# An antibody Fv against ribosomal protein L7/L12

The binder covered a surface where helix meets strand on the 50S ribosomal protein L7/L12 of Oscillatoria sp. FACHB-1407, a patch of aliphatic side chains bordered by polar ones. All structures and changes in binding described here were computed, not measured.

Target, possibly a single domain: MERKLDLILEHLGIQLDATEFDVILAEVPPTHKISVIKTVRELTSLRLKDAKELVESAPVLLQTRSPLEKATTIKRHLEEAGAIVTITPHL

Starting Fv: VH: QVQLVQSGAEVKKPGASVKLSCKASGYIRKSRYTHWVRQAPGQSLEWLGWIQQILGLKQYSQKFQDRVTITRDTSARTSYMELSSLRSGDTAVYFCARPASPKHNYALGYWGKGTLVTVSS VL: DIQMTQSPDSLAVSLGERATINCKSSQSLFDSFSNKNYLAWYQQKPGQPPKVLIYWASTRLSGVPDRFSASGSGTDFTLTISSLQAADVAVYYCHQASILLLTFGQGTKVEIK

In silico complex, binder last:
């Protein structure tokens, strides 16, 4: 886990000593907006109106101070829905 | 269209804390950030941090992260900024600011008038 | 935090002449996803909060006179006042805003020569 994690972080260009990460919804292509809104609702438990507003506000922060494993899981779900997602160290 | 109304001036002693408020007079996008910025007399603008109303997420300047706490009350369209362990160098006008555009969080088109905080013994 | 450095610290320009202010960031402000540079320019007069003039490095806010223009990409940015007027006497700040962090430059005071 630790060695594999270090290789993933190096691939992403993230500092090896970071322990907490932020998840940014960088872009939502218009053709995927509904799917991304659904995924955001599942992740945040927001009502439809608020999830729509959040998705339409990209680039926007979705999660802060997460372990890398949680951040990458959130990123994967959002990317499967069609979003572009960035993970960055929380400094 | 939106007016940011800030709490009144404060005089504090070194070592104390101060909590300032900023209330929006109209509709705000909850996904957008409220920023806190200060300016000491004759000095440059200094960003302290922001809070996102919808999720309560926040970011702080590295310089202030150990002493600043930003909170919000979404139902009252209000943000609060608390600065602890005050010292004379914290004497400044403290502004809240928000983006005027519904599309981004960085061109801060709405500014409060500022709150003067004076720290003296 | 990203460092923002403005030059010059102060500038004296004759009425009707061009004023040029530079801003340099310690890291690129270009975001490849949005294809935008997250840099803004602000004007501040004594006793007033700042007013935004320019965002996305070069986009003038509605109502800002066209004598204000700006350019740049990456780490180097410029604000230009093509014909200085008395109302333009102020301190000007560049401001970077990544999605996570904001930083102001130290300011450039513009005066009439």
């Amino acid at each position: 886990m630790e060695r594999k994690l270090d290789l993933i972080l190096e691939h992403l260009g993230i500092q090896l000593d970071a322990t907490e990460f932020d998840v940014i919804l960088a872009e939502v292509p218009p053709t995927h907006k509904i799917s991304v809104i659904k995924t955001v609702r599942e992740l945040t438990s927001l009502r439809l109106k608020d999830a729509k507003e959040l998705v339409e506000s990209a680039p926007v922060l979705l999660q802060t101070r997460s372990p890398l494993e949680k951040a990458t899981t959130i990123k994967r779900h959002l990317e499967e829905a069609g979003a572009i997602v960035t993970i960055t160290p929380h400094l | 269209q939106v007016q940011l109304v800030q709490s009144g001036a404060e005089v504090k002693k070194p070592g104390a804390s101060v909590k300032l408020s900023c209330k929006a007079s109209g509709y705000i996008r909850k996904s957008r950030y409220t920023h806190w910025v200060r300016q000491a007399p004759g000095q440059s603008l200094e960003w302290l941090g922001w809070i996102q109303q919808i999720l309560g997420l926040k970011q702080y300047s590295q310089k202030f992260q150990d002493r600043v706490t930003i909170t919000r009350d979404t139902s009252a369209r209000t943000s609060y900024m608390e600065l602890s362990s005050l010292r004379s160098g914290d004497t400044a006008v403290y502004f809240c600011a928000r983006p005027a555009s519904p599309k981004h969080n960085y061109a801060l088109g709405y500014w409060g008038k500022g709150t003067l905080v004076t720290v003296s013994s | 935090d990203i460092q923002m450095t403005q030059s010059p610290d102060s500038l004296a320009v004759s009425l009707g002449e061009r004023a040029t202010i530079n801003c340099k960031s310690s890291q690129s402000l270009f975001d490849s996803f949005s294809n935008k540079n997250y840099l803004a320019w602000y004007q501040q007069k004594p006793g007033q909060p700042p007013k935004v003039l320019i965002y996305w490095a070069s986009t003038r806010l509605s109502g800002v006179p066209d004598r204000f223009s700006a350019s740049g990409s990456g780490t180097d940015f410029t604000l230009t006042i093509s014909s200085l007027q008395a109302a333009d006497v102020a301190v000007y700040y560049c401001h970077q805003a990544s999605i996570l962090l904001l930083t102001f430059g130290q300011g450039t005071k513009v005066e009439i020569k």

Numbering runs sequentially along each chain, without antibody conventions. Each variant was built on and compared with the reference, the best design up to then.

## 1. Heavy-chain S31I/light-chain F33L

Heavy-chain S31 hydrogen-bonded to target E53 and S57 and touched L54; light-chain F33 lay against target A26 and I84. The predicted call was worse. No reliable pose emerged, but isoleucine may have crowded the helix.

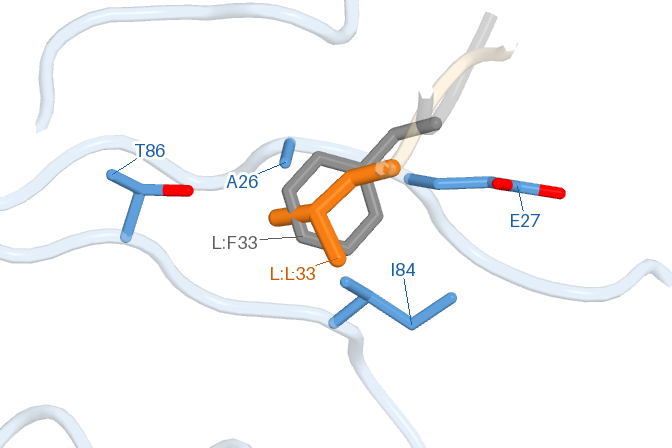
Light-chain F33L near target A26 and I84, with the old side chain gray, the new one orange and target residues blue. Only one of the repeated predictions is pictured each time, with dashes for its possible hydrogen bonds; the description keeps to bonds found in a majority of the models.

## 2. Heavy-chain R29S/light-chain S34Q

Heavy-chain R29 rested on target E53, while light-chain S34 had no steady partner. The variant was predicted to bind more favorably and became the reference. The new serine hydrogen-bonded to E53, and the glutamine grazed A26. A short hydrogen-bond donor may suit that glutamate better than a flexible arginine, though either substitution could have contributed.

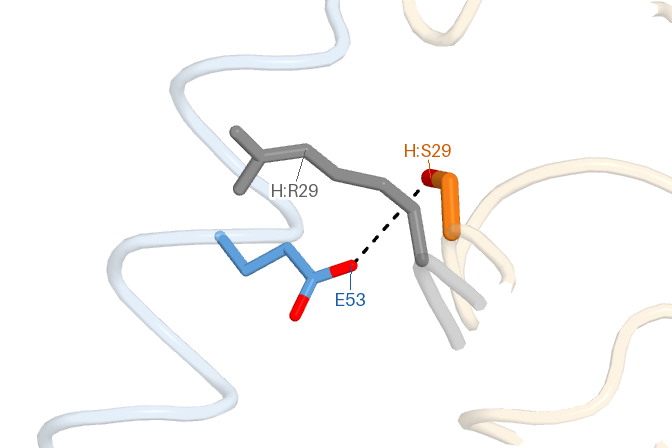
Heavy-chain R29S beside target E53.

## 3. Heavy-chain I54V/light-chain F33I

Heavy-chain I54 touched target L46, D50 and L54; light-chain F33 now touched only I84. These substitutions were predicted to leave affinity about unchanged, so the reference stayed. Valine gave up L54, isoleucine added A26, and heavy-chain K30 lost its backbone hydrogen bond to target E53. Gains and losses may have cancelled.

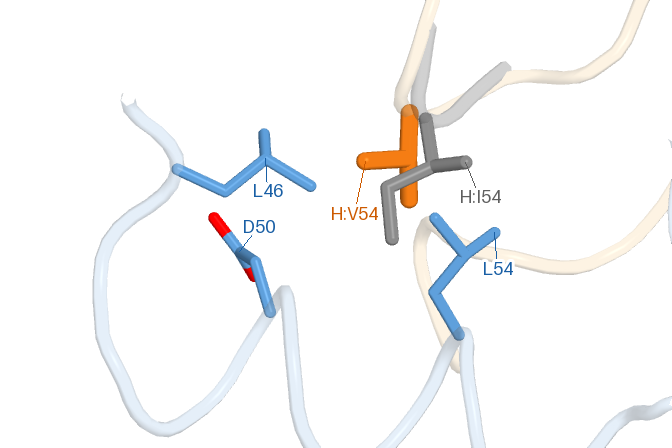
Heavy-chain I54V among target L46, D50 and L54.

## 4. Heavy-chain L55K/L57V

Heavy-chain L55 nestled among target T44, L46, L54 and L62, with heavy-chain L57 against target L61 and L62. The computed effect was strongly unfavorable. The variant could not be placed with confidence. Lysine would bring charge into a largely nonpolar hollow, and valine would shorten the neighboring contact.

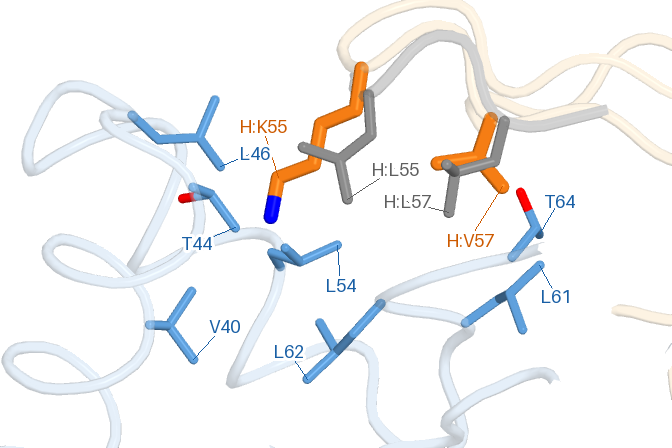
Heavy-chain L55K/L57V laid onto the earlier design's pose, near target L46, L54, L61 and L62.

## 5. Heavy-chain L55G/light-chain L101D

Heavy-chain L55 filled that hollow, whereas light-chain L101 made no lasting target contact. The prediction was far worse, with no dependable pose. Glycine would leave the hollow empty, although the aspartate might also have disturbed its own loop.

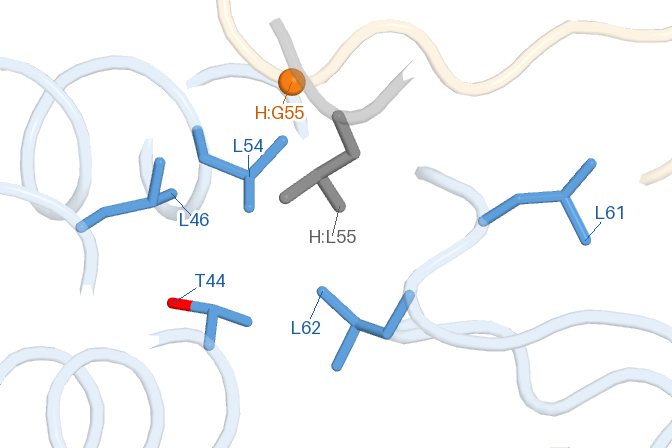
Heavy-chain L55G near target T44, L46, L54 and L62.

## 6. Light-chain I99F/L100T

Light-chain I99 sat on target I24, P59 and V60, and light-chain L100 on target I24 and T88. The modelled variant bound less favorably, and its placement was uncertain. A rigid ring might fit poorly here, while threonine would offer I24 less nonpolar surface.

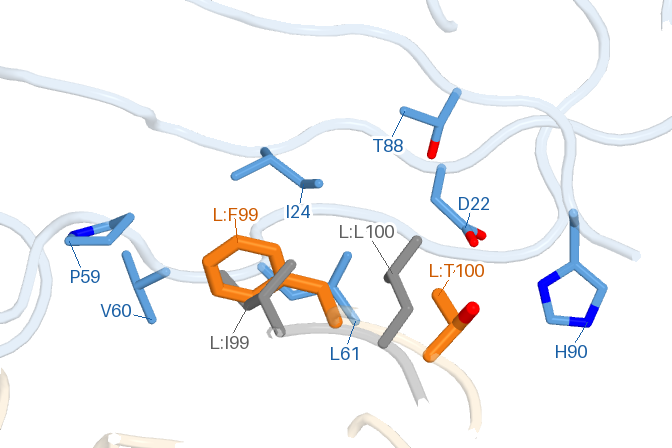
Light-chain I99F/L100T near target I24, P59, V60 and T88.

## 7. Heavy-chain L55K/light-chain I99D

Heavy-chain L55 and light-chain I99 covered separate nonpolar spots, around target L46 and I24 respectively. Replacing both was predicted to reduce affinity sharply. No convincing complex formed, plausibly because burying either charge would cost hydration with little in return.

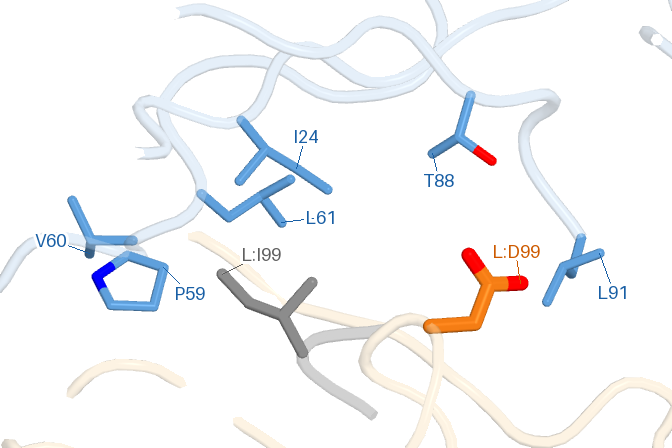
Light-chain I99D laid onto the earlier design's pose, near target I24, P59 and V60.

## 8. Heavy-chain K30R/light-chain I99L

Heavy-chain K30 formed a salt bridge with target D50 and a backbone hydrogen bond to E53; light-chain I99 touched target I24, P59 and V60. The computed call was strongly unfavorable, and the pose was unresolved. Both substitutions preserved chemical character, suggesting that shape mattered at one or both sites.

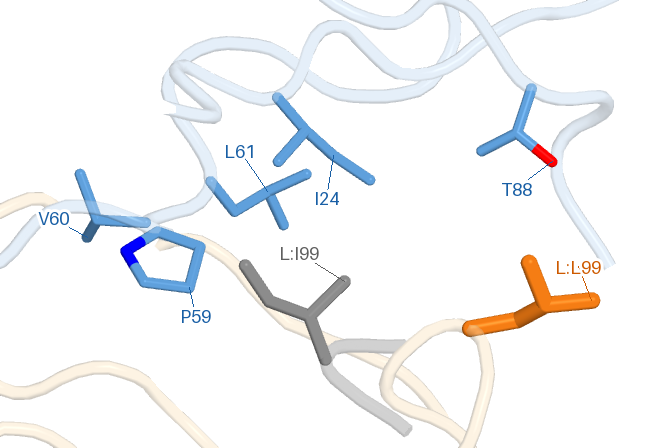
Light-chain I99L laid onto the earlier design's pose, near target I24, P59 and V60.

## 9. Heavy-chain S29H/S31D

Heavy-chain S29 hydrogen-bonded to target E53, and heavy-chain S31 to target S57 while touching L54. The forecast was worse, without a trustworthy pose. Aspartate would bring negative charge near E53, and histidine might not reproduce the serine's bond.

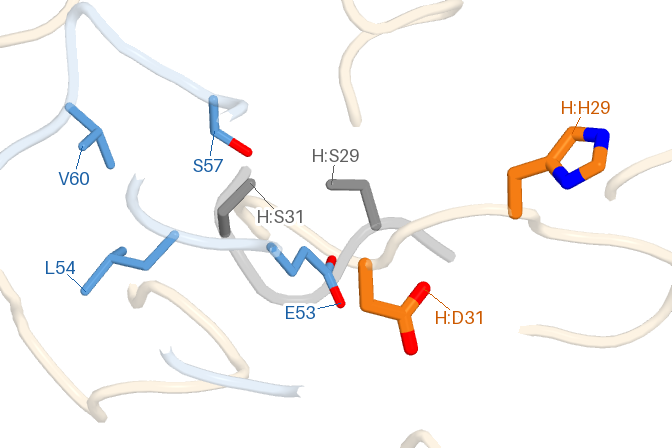
Heavy-chain S29H/S31D laid onto the earlier design's pose, near target E53, L54 and S57.

## 10. Heavy-chain W50F/L55M

Heavy-chain W50 leaned on target L61, and heavy-chain L55 occupied the hollow by target L46. The variant was predicted to bind far less favorably and found no secure orientation. Hydrophobicity alone apparently was not enough: the smaller ring, the unbranched methionine or both may have spoiled the fit.

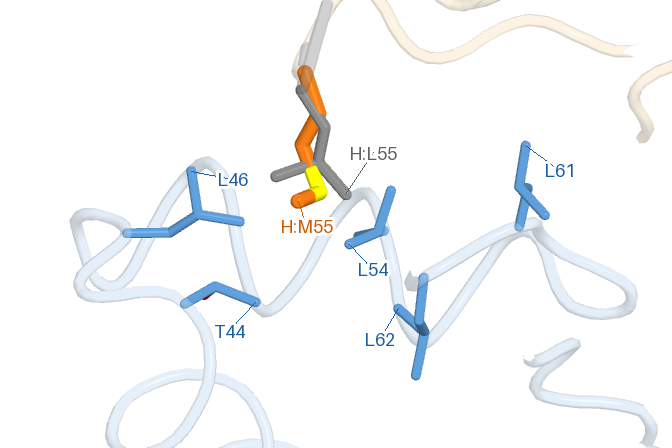
Heavy-chain L55M near target T44, L46, L54 and L62.

## 11. Heavy-chain S31A/light-chain F33I

Heavy-chain S31 touched target L54 and hydrogen-bonded to S57; light-chain F33 met target I84. This pair was predicted to boost affinity and became the reference. Alanine kept L54 without the hydrogen bond, and isoleucine reached both A26 and I84. Given variants 1 and 9, small size may have mattered more than a hydroxyl at heavy-chain position 31.

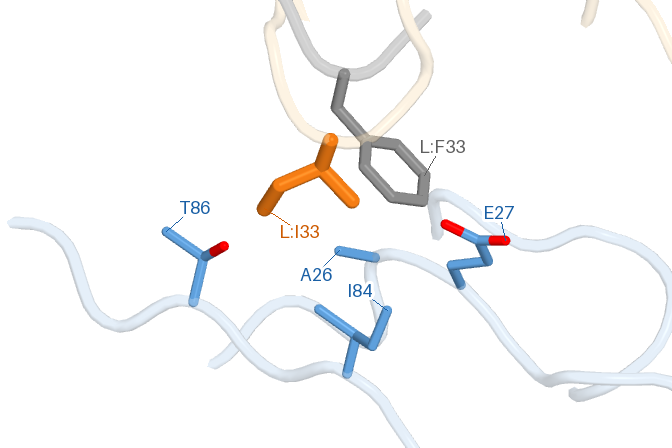
Light-chain F33I near target A26 and I84.

## 12. Heavy-chain Q53P/K58T

Neither heavy-chain Q53 nor K58 touched the target consistently. The computed effect was favorable, and both substitutions were carried forward. The new residues also stayed clear, but heavy-chain Q59 and light-chain L100 gained contact with target L61, while light-chain I99 lost target V60. Direct contacts did not explain the gain; proline may have steadied the loop.

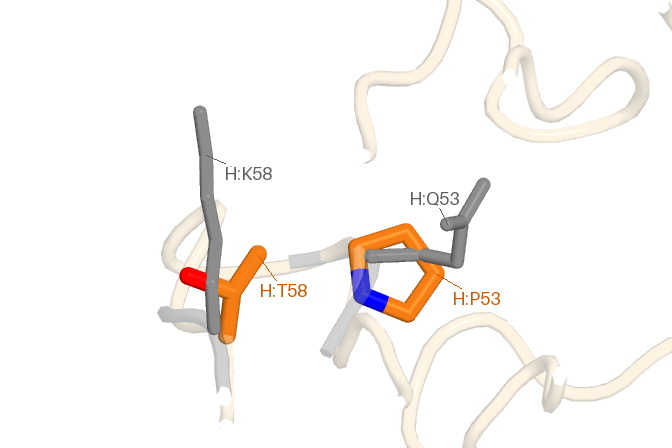
Heavy-chain Q53P/K58T, with no target residue close enough to be drawn.

## 13. Heavy-chain I54Q/light-chain Q34L

Heavy-chain I54 touched target L46, D50, E53 and L54. Light-chain Q34 now hydrogen-bonded to the backbone of target A26 and rested on P59. The predicted call was far worse, with no credible pose. Leucine could not make that bond, and glutamine would put an amide against the target's leucines; either could have been costly.

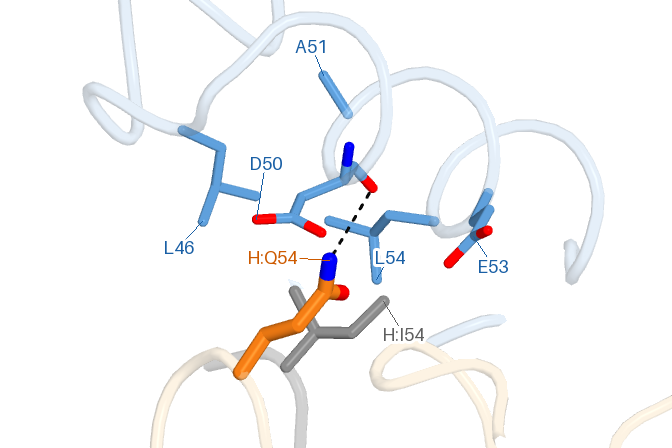
Heavy-chain I54Q near target L46, D50, E53 and L54.

## 14. Heavy-chain Y33F/light-chain L101A

Heavy-chain Y33 lay on target V60 and hydrogen-bonded to the L61 backbone; light-chain L101 just brushed target L91. The modelled variant bound less favorably. Phenylalanine kept V60 but lost the bond, and alanine made no steady contact. Heavy-chain R32 also left target S57, and light-chain L100 left target L61. The missing hydroxyl was a plausible cause, though not isolated.

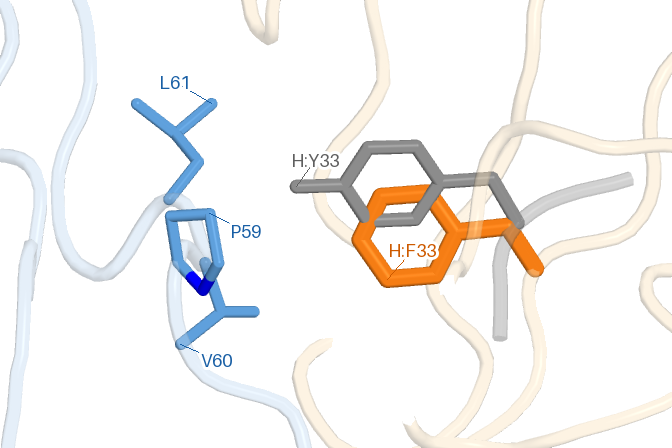
Heavy-chain Y33F near target P59, V60 and L61.

## 15. Heavy-chain S29R/light-chain I33H

Heavy-chain S29 by now only skimmed target E53, while light-chain I33 covered target A26 and I84. These substitutions were predicted to reduce affinity. Arginine scarcely reached E53 and E56, histidine traded A26 and I84 for E27, and heavy-chain R32 lost target S57. Giving up nonpolar packing probably contributed.

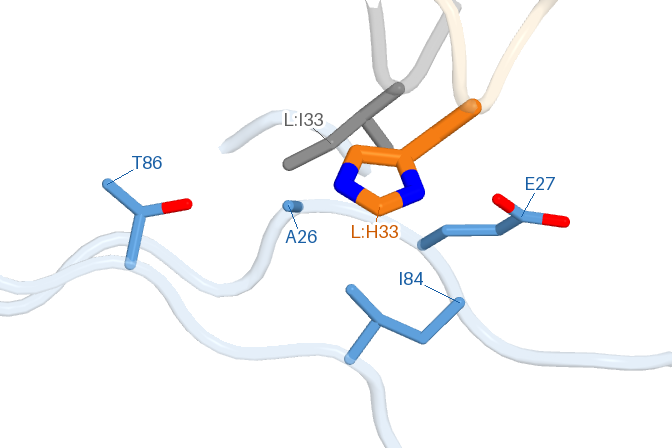
Light-chain I33H near target A26, E27 and I84.

## 16. Heavy-chain Q52L/I54V

Heavy-chain Q52 made only glancing contact with target L54, V60 and L61; heavy-chain I54 touched target L46, D50, E53 and L54. The computed call was favorable, making this the reference. Leucine settled against target L54 and V60, while valine retained L46 and D50, so leucine may have covered surface that valine vacated. Elsewhere, heavy-chain S29 regained its bond to target E53, heavy-chain A31 met target L54, and light-chain Y38 reached target P59.

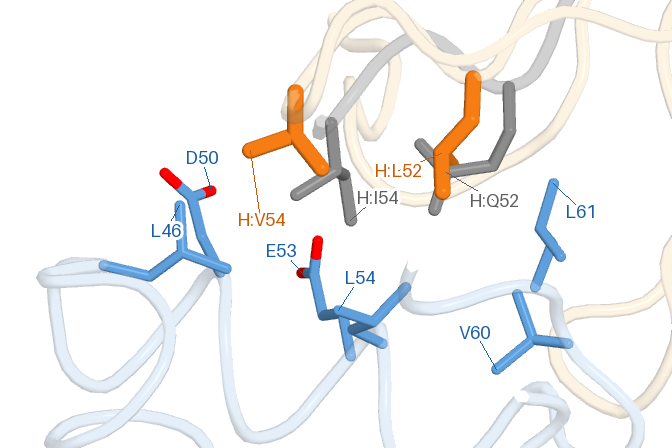
Heavy-chain Q52L/I54V near target L46, D50, L54 and V60.

## The final design and the target's preferences

Variant 16 was the best overall, predicted to bind far better than the start, with a confidently modelled interface. It carried heavy-chain R29S/S31A/Q52L/Q53P/I54V/K58T and light-chain F33I/S34Q.

Final Fv: VH: QVQLVQSGAEVKKPGASVKLSCKASGYISKARYTHWVRQAPGQSLEWLGWILPVLGLTQYSQKFQDRVTITRDTSARTSYMELSSLRSGDTAVYFCARPASPKHNYALGYWGKGTLVTVSS VL: DIQMTQSPDSLAVSLGERATINCKSSQSLFDSIQNKNYLAWYQQKPGQPPKVLIYWASTRLSGVPDRFSASGSGTDFTLTISSLQAADVAVYYCHQASILLLTFGQGTKVEIK

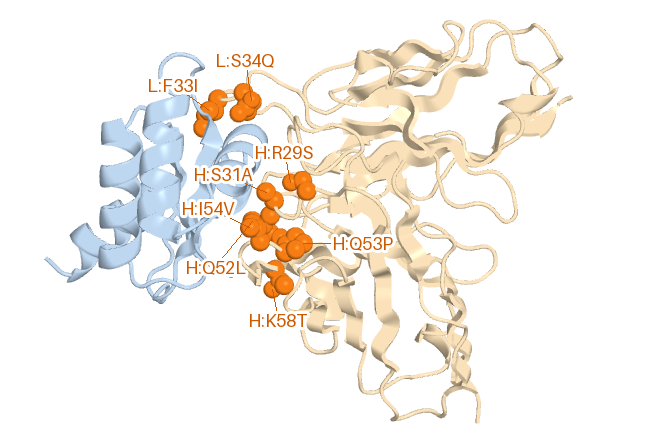
The final complex, with the target pale blue, the binder pale orange and side chains that differ from the start as orange spheres.

Substitutions came in pairs, so individual preferences remain inferences. The predictions favored close-fitting nonpolar side chains over target L46, L54, V60, L61 and L62, supplied by heavy-chain W50, L52, V54, L55 and L57. On the strands, they favored aliphatic light-chain I99 and L100 over target I24, and light-chain I33 over target A26 and I84.

Around this core, they favored heavy-chain K30 paired with target D50, and small heavy-chain S29 and A31 beside target E53. Heavy-chain Y33 and light-chain Q34 supplied hydrogen bonds to the target backbone at L61 and A26, respectively.

The predictions argued against charge on the nonpolar patches, a larger residue at heavy-chain position 31, and removing those backbone hydrogen bonds. Above all, they favored keeping heavy-chain L55 and light-chain I99: every variant that replaced either, even conservatively, was predicted to bind worse.